A binder for this site on a bacterial type II toxin-antitoxin RelE/ParE family toxin has to satisfy several kinds of chemistry at once. The mostly helical surface combines a stretch rich in arginine and lysine with another where acidic side chains lie among leucines and a tyrosine.

Target sequence: MRIFKTRHFQRWVRKTALSDAALRKAVQEMTAGLIDTDLGGGVVKKRIGLAGRGKRGGARTLVATNKGNRWFFLFGFEKSERDNIGGDELQALQAYAADLLLLSAAHLDAAVADGALLEITDD

Starting nanobody (VHH): QVQLVESGGGSVQAGGSLRLSCAASGNVDSVNAYGWFRQAPGKEREGVAALRSILGRTYYADSVKGRFTVSLDNAKNTVYLQMNSLKPEDTALYYCAATAKPISSGYLDPSKYDYWGQGTQVTVSA

In silico complex, binder last:
């Protein structure tokens, strides 16, 4: 099972209290069926609690996945920033998901080496 | 905010080559697409080539396909336009542009782009 962040997501997540461990835990929950919304086209929405925050506070993440061995964090926002994404944004994320989910392991390795994706590893 | 600075313009004879560079700075990780646009005197600004940041998909105007190549150096946050087999019709002011909006189409449409450079002149003599 491999988990990735886009550069766009990494830029946003660095401004939050979310750790790679929290993102790994979110993927474990989603493999167990705990997905907040399935938006279609390989894109799901997952709420992740922020460390040191109350139960009501949290980040919303949009994740490209085949619901198995591939998980890509595409986009994130806090509830205070916006309530949801627009239709045009969803279409773009679904186009990104379609391309990402077709990548072979070798292409994913190359994308990580080039810095186009960041991989979340164990540890 | 994203700042874009073009370089590499100049004068060449028809059949020659030039390589344009666009150095991006600021919130560059937020960029979803880069584009090259051009405007000749008396004409509207037109899309030349574009690159989607995620997975590097490229898009070209029919008039330049096979002659121009757009690329991105992620480490330097620099977009390039390699222009080969230049024609007098390629004479224009060339602009680099970027958008932070996720888009699914219209990569050569200037209305999709939020950030613009000041332009670099390319002049191709017969």
């Amino acid at each position: 099972m491999r988990i990735f962040k886009t550069r766009h997501f990494q830029r946003w997540v660095r401004k939050t209290a979310l750790s790679d461990a929290a993102l790994r835990k979110a993927v474990q929950e989603m493999t167990a069926g705990l997905i907040d919304t399935d938006l279609g086209g390989g894109v799901v929405k997952k709420r992740i609690g922020l460390a040191g925050r109350g139960k009501r506070g949290g980040a919303r993440t949009l994740v490209a996945t085949n619901k198995g061995n591939r998980w890509f964090f595409l986009f994130g926002f806090e509830k205070s920033e916006r309530d949801n994404i627009g239709g045009d944004e969803l279409q773009a994320l679904q186009a990104y998901a379609a391309d990402l989910l077709l990548l072979s392991a070798a292409h994913l390795d190359a994308a990580v080496a080039d810095g186009a994706l960041l991989e979340i590893t164990d540890d | 905010q994203v700042q874009l600075v073009e370089s590499g313009g100049g004068s060449v004879q028809a059949g020659g080559s030039l390589r344009l560079s666009c150095a991006a700075s600021g919130n560059v990780d937020s960029v979803n697409a880069y584009g090259w646009f051009r405007q000749a005197p008396g004409k509207e600004r037109e899309g030349v080539a574009a690159l989607r940041s995620i997975l590097g998909r490229t898009y070209y105007a029919d008039s330049v396909k096979g002659r121009f190549t757009v690329s991105l150096d992620n480490a330097k946050n620099t977009v390039y336009l390699q222009m080969n087999s230049l024609k007098p019709e390629d004479t224009a002011l060339y602009y680099c542009a970027a958008t932070a909006k996720p888009i699914s189409s219209g990569y050569l449409d200037p209305s999709k782009y939020d950030y613009w450079g000041q332009g670099t002149q390319v002049t191709v003599s017969a």

All structures and outcomes were computed rather than measured, with differences in binding reflecting how a structure prediction model rated each interface. Numbering is sequential along each chain, and "the parent" means the best design so far.

## N32D

N32D, in CDR1, was expected to make a much weaker binder than the parent. Asn32 had only grazed the target's His8 and Tyr96, and with aspartate the nanobody could not be placed reliably. Such light contacts did not explain so large a loss.

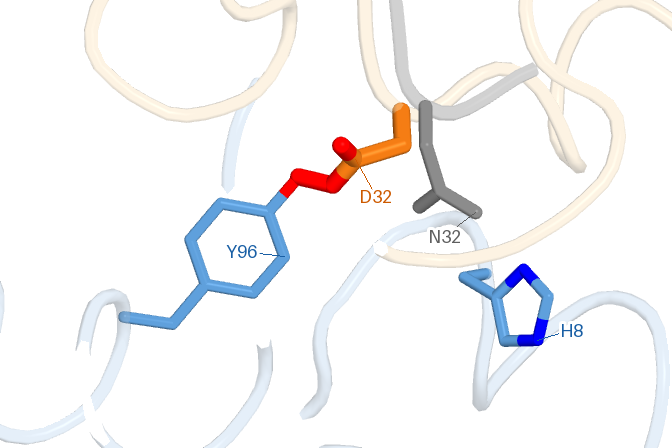
N32D near His8 and Tyr96, with the old side chain gray, the new one orange and target residues blue. Each close-up shows one of several predicted models, with close polar atoms joined by dashes; the text counts only contacts that most of the models share.

## R52G

With R52G, in CDR2, a weaker binder was expected. Arg52 had rested against the target's Tyr96 and formed a salt bridge with Asp99. The new pose was uncertain, but glycine has no side chain to supply either interaction.

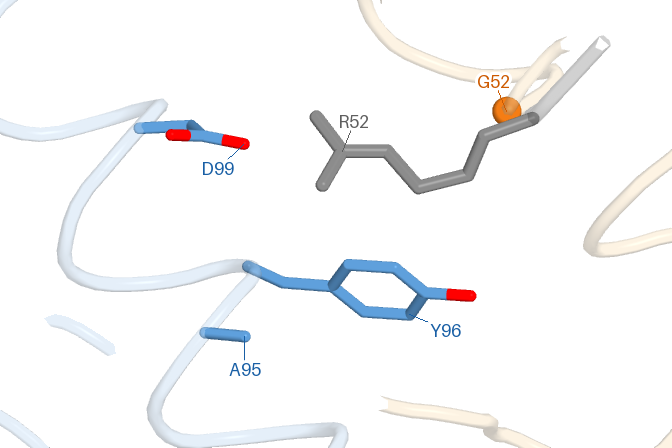
R52G with target Ala95, Tyr96 and Asp99.

## N32A + Y107L

The N32A + Y107L design was expected to be a much weaker binder. Asn32 and CDR3's Tyr107 had both brushed the target's Tyr96, and no dependable complex emerged without them. Neither change could be blamed individually.

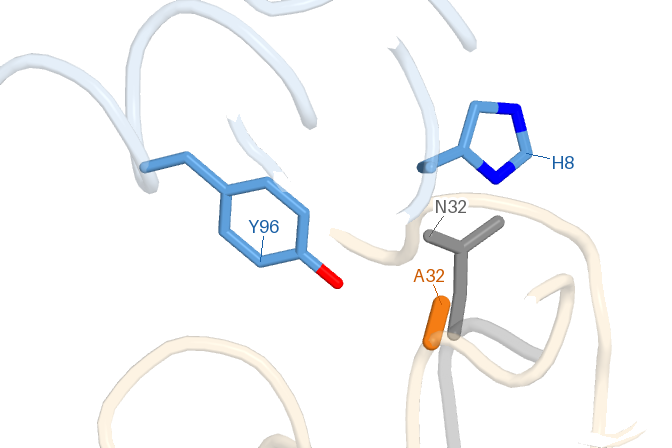
N32A beside target His8 and Tyr96.

## S30R + P102R

S30R + P102R was expected to yield a far weaker binder. CDR1's Ser30 had made a backbone hydrogen bond with the target's His8, while CDR3's Pro102 lay against Glu89. One or both long, charged replacements may have fitted poorly, but the model was too uncertain to show which.

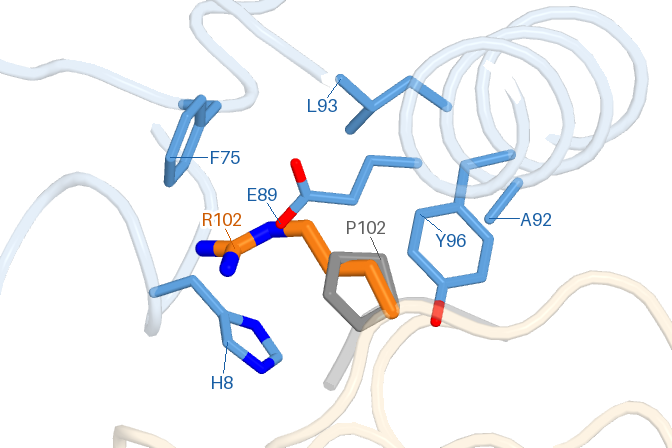
P102R among target His8, Phe75, Glu89, Ala92, Leu93 and Tyr96.

## R52D

A weaker binder was expected from R52D. It put a negative charge where Arg52 had paired with the target's Asp99, probably exchanging attraction for repulsion, and left the binding pose unresolved.

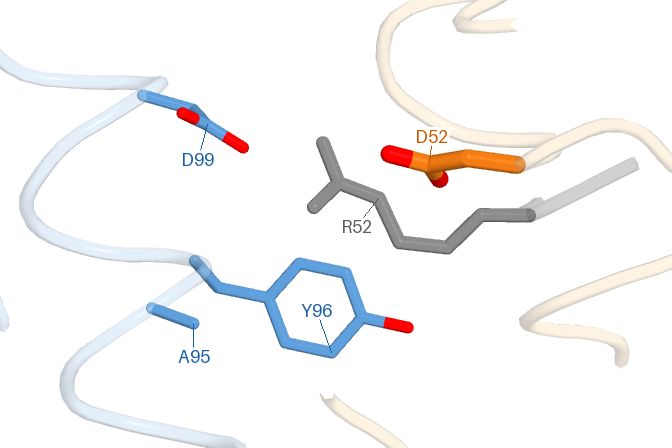
R52D near target Ala95, Tyr96 and Asp99.

## R52I + I103D

R52I + I103D was expected to be a much weaker binder. Isoleucine could not keep the salt bridge to the target's Asp99, and CDR3's Ile103, which had skimmed Ala92 and Tyr96, became charged. Either change could have contributed, and no reliable pose was found.

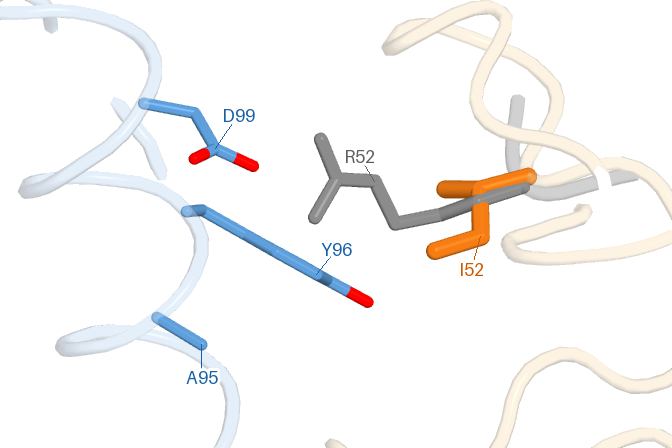
R52I, laid onto the parent's pose, with target Ala95, Tyr96 and Asp99.

## I103W

For I103W, the expectation was a far weaker binder. The nanobody's Ile103 had made only glancing contact with the target's Ala92 and Tyr96. Tryptophan may have been too bulky there, although the uncertain complex could not confirm this.

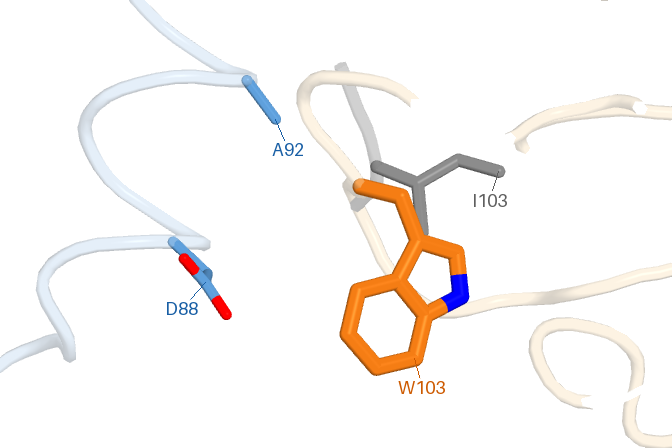
I103W with target Asp88 and Ala92.

## L55F

L55F, in CDR2, was expected to bind about as well as the parent. Leu55 had nestled against the target's Asp99, Leu100 and Leu103, of which phenylalanine kept only Leu103. New contacts from the binder's Ile54 to Thr6 and its framework Asn74 to Ala116 may have compensated. The change was not kept.

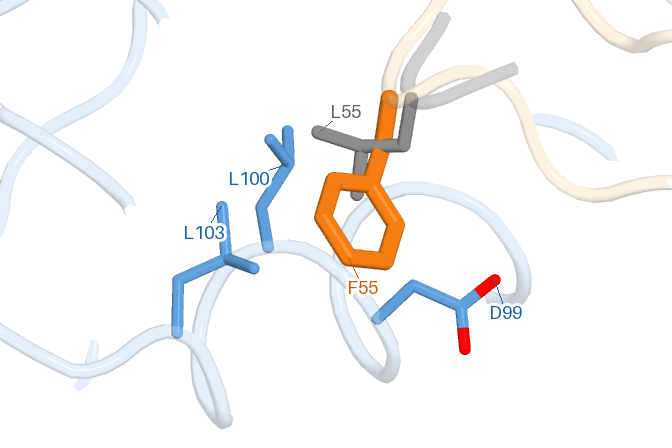
L55F beside target Asp99, Leu100 and Leu103.

## S30Q + S104T

S30Q + S104T left expected binding essentially unchanged. Gln30 retained the backbone hydrogen bond with the target's His8 and also leaned on Arg11, while Thr104 in CDR3 met Gln91 and Ala92 as serine had. The binder's Asn74 picked up contact with Gly115, but the starting design remained the parent.

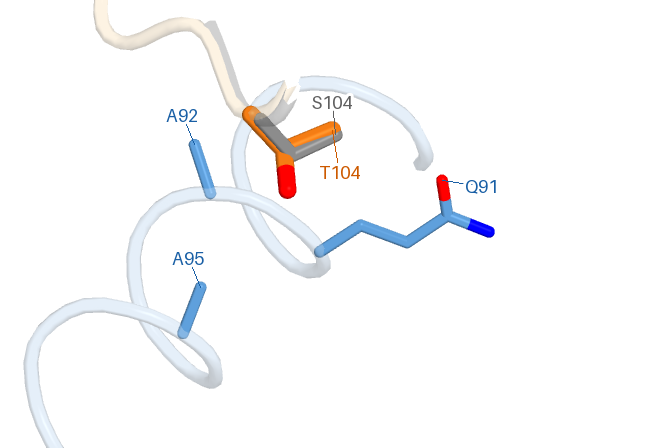
S104T with target Gln91, Ala92 and Ala95.

## R52K

R52K was expected to give a much weaker binder. Lysine preserved the positive charge that had paired with the target's Asp99, yet no convincing pose resulted. This suggested that arginine's reach and flat guanidinium group, suited to both a carboxylate and the neighbouring Tyr96, mattered beyond charge.

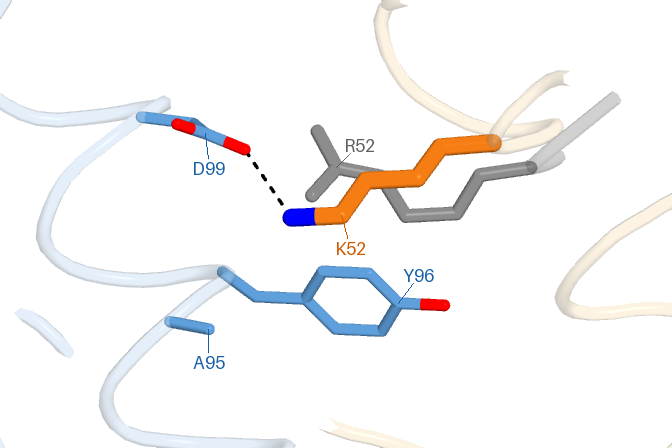
R52K near target Ala95, Tyr96 and Asp99.

## S104R

With S104R, the nanobody was expected to be a weaker binder. Ser104 had sat against the target's Gln91 and Ala92, whereas the arginine design had no settled placement. Since threonine had been tolerated, this spot on the helix probably suited small side chains.

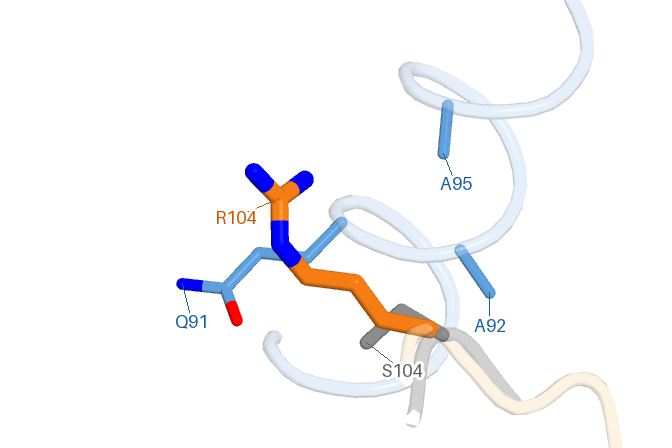
S104R beside target Gln91, Ala92 and Ala95.

## S53D

S53D, in CDR2, was expected to make a stronger binder. Ser53 had lacked any steady contact, but aspartate formed salt bridges with the target's Arg7 and Arg11 and a backbone hydrogen bond with Arg7. A carboxylate plausibly suited these two positive charges, one helical turn apart.

Elsewhere, the binder's Val31 gained a backbone hydrogen bond with Arg11, its Asn32 a hydrogen bond to His8, and its Pro102 contact with Tyr96. This design became the parent.

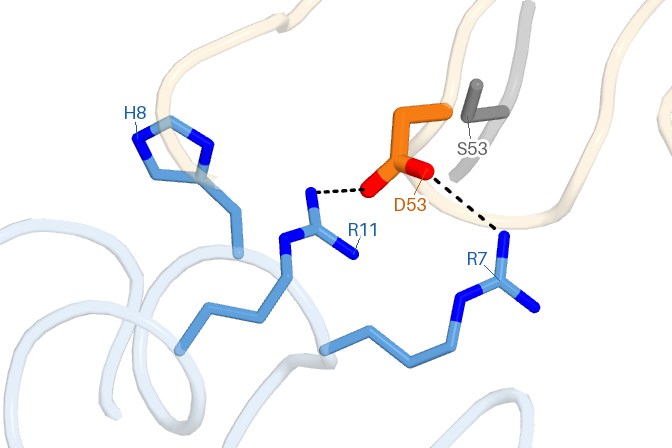
S53D with target Arg7, His8 and Arg11.

## D29N + R52H

Against the new parent, D29N + R52H was expected to be a far weaker binder. CDR1's Asp29 had engaged the target's Arg11 and formed a salt bridge with Lys15, while Arg52 paired with Asp99. The pose became uncertain, and these largely neutral replacements probably removed both bridges, though their effects could not be separated.

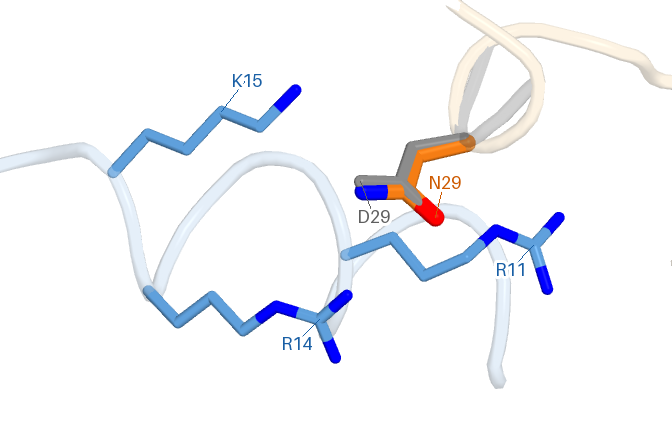
D29N, laid onto the parent's pose, with target Arg11, Arg14 and Lys15.

## R52Y

A much weaker binder was expected from R52Y. Tyrosine could in principle lie against the target's Tyr96, but could not replace Arg52's salt bridge with Asp99. No trustworthy pose emerged.

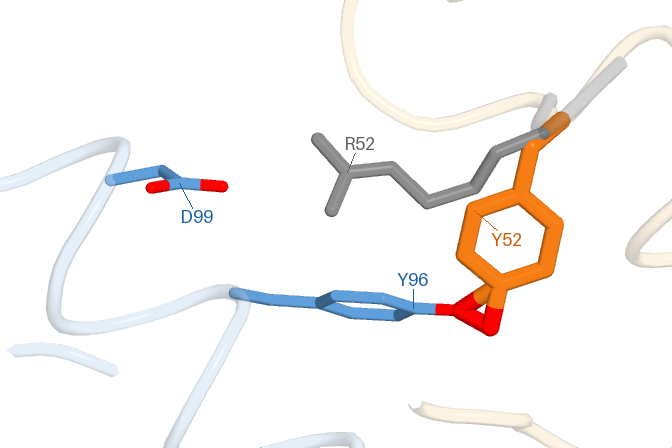
R52Y near target Tyr96 and Asp99.

## L55K

L55K was expected to produce a far weaker binder. Leu55 had covered the target's Leu100 and Leu103, and the lysine design could not be positioned reliably. With phenylalanine tolerated earlier, the likely problem was a charge on a hydrophobic patch.

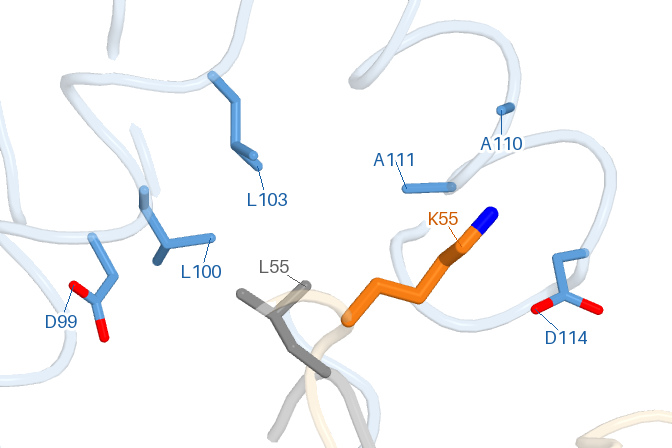
L55K among target Asp99, Leu100, Leu103, Ala110, Ala111 and Asp114.

## P102L

With P102L, a stronger binder was expected. Proline had contacted the target's Glu89 and Tyr96; leucine kept both and also reached Phe75 and Leu93. Its branched, nonpolar side chain apparently filled this largely hydrophobic spot more completely. The change joined S53D in the parent.

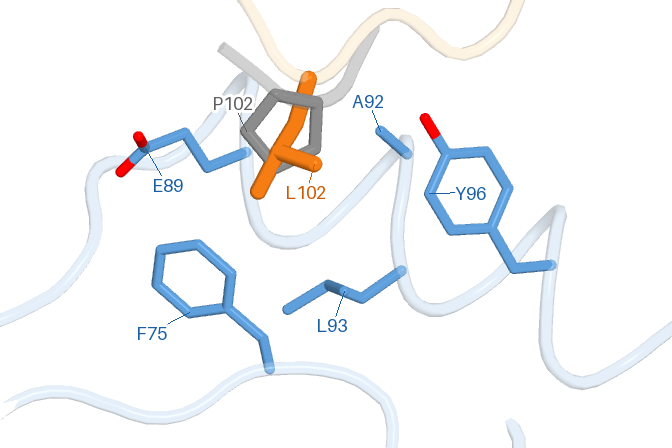
P102L with target Phe75, Glu89, Ala92, Leu93 and Tyr96.

## S30R + G56N

The S30R + G56N design was expected to be a stronger binder. Ser30 had by now only grazed the target's His8, whereas Arg30 formed a salt bridge with Glu81. In CDR2, Gly56 had had no consistent partner, and Asn56 hydrogen-bonded to the target's Arg7.

Both changes were carried forward, and neither could take sole credit. The result hinted that P102R had been the liability in S30R + P102R, although that design had a different parent.

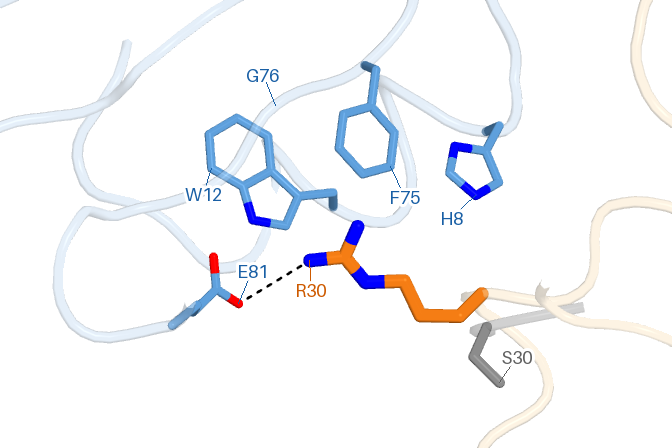
S30R among target His8, Trp12, Phe75, Gly76 and Glu81.

## N32H + I54E

N32H + I54E was expected to give a much weaker binder. His32 traded asparagine's hydrogen bond with the target's His8 for hydrogen bonding and packing with Tyr96. Glu54 in CDR2 kept isoleucine's contact with Tyr96 and added the target's Thr6. Losing the His8 bond or partly burying a carboxylate may have outweighed the new contacts, and the parent was retained.

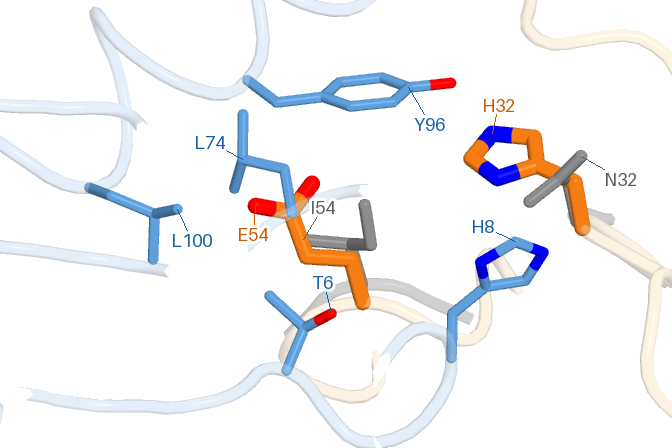
N32H + I54E with target Thr6, His8, Leu74, Tyr96 and Leu100.

## The resulting nanobody

The best design carried S30R + S53D + G56N + P102L. It had a confidently modelled interface and was expected to be a much stronger binder than the starting nanobody.

Final sequence: QVQLVESGGGSVQAGGSLRLSCAASGNVDRVNAYGWFRQAPGKEREGVAALRDILNRTYYADSVKGRFTVSLDNAKNTVYLQMNSLKPEDTALYYCAATAKLISSGYLDPSKYDYWGQGTQVTVSA

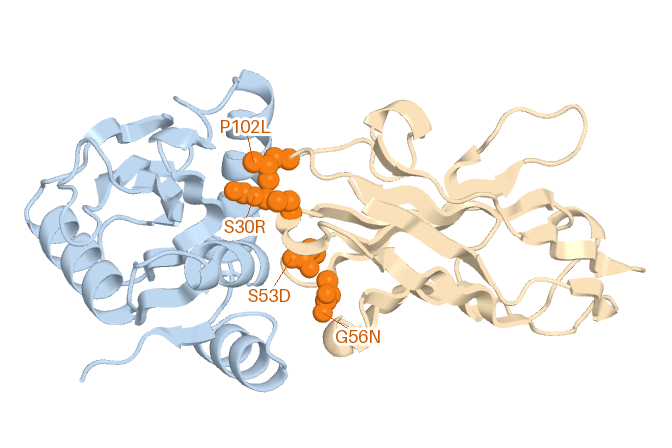
The whole final complex, with the target pale blue, the binder pale orange and side chains that differ from the start as orange spheres.

## What this target wants

The predictions favored complementary charges around a nonpolar contact area. On the basic helix, that meant binder aspartates at 53, facing Arg7 and Arg11, and at 29, facing Arg14 and Lys15. The target's acids took arginines, with binder position 30 meeting Glu81 and positions 52 and 57 meeting Asp99. Binder asparagines at 32 and 56 supplied hydrogen bonds to His8 and Arg7, respectively.

For nonpolar contact, the favored binder had leucine at 102 against Phe75, Leu93 and Tyr96, isoleucines at 54 and 103 beside Tyr96, and a hydrophobic residue at 55 on the target's leucine patch. Serine or threonine suited binder position 104.

The predictions argued against replacing the binder's Arg52, even with lysine, and against lysine at 55, tryptophan at 103 or arginine at 104. Every design that replaced its Asn32 also fared badly. Charges at binder positions 54, 102 and 103 looked unfavorable too, though each was tried only alongside another change.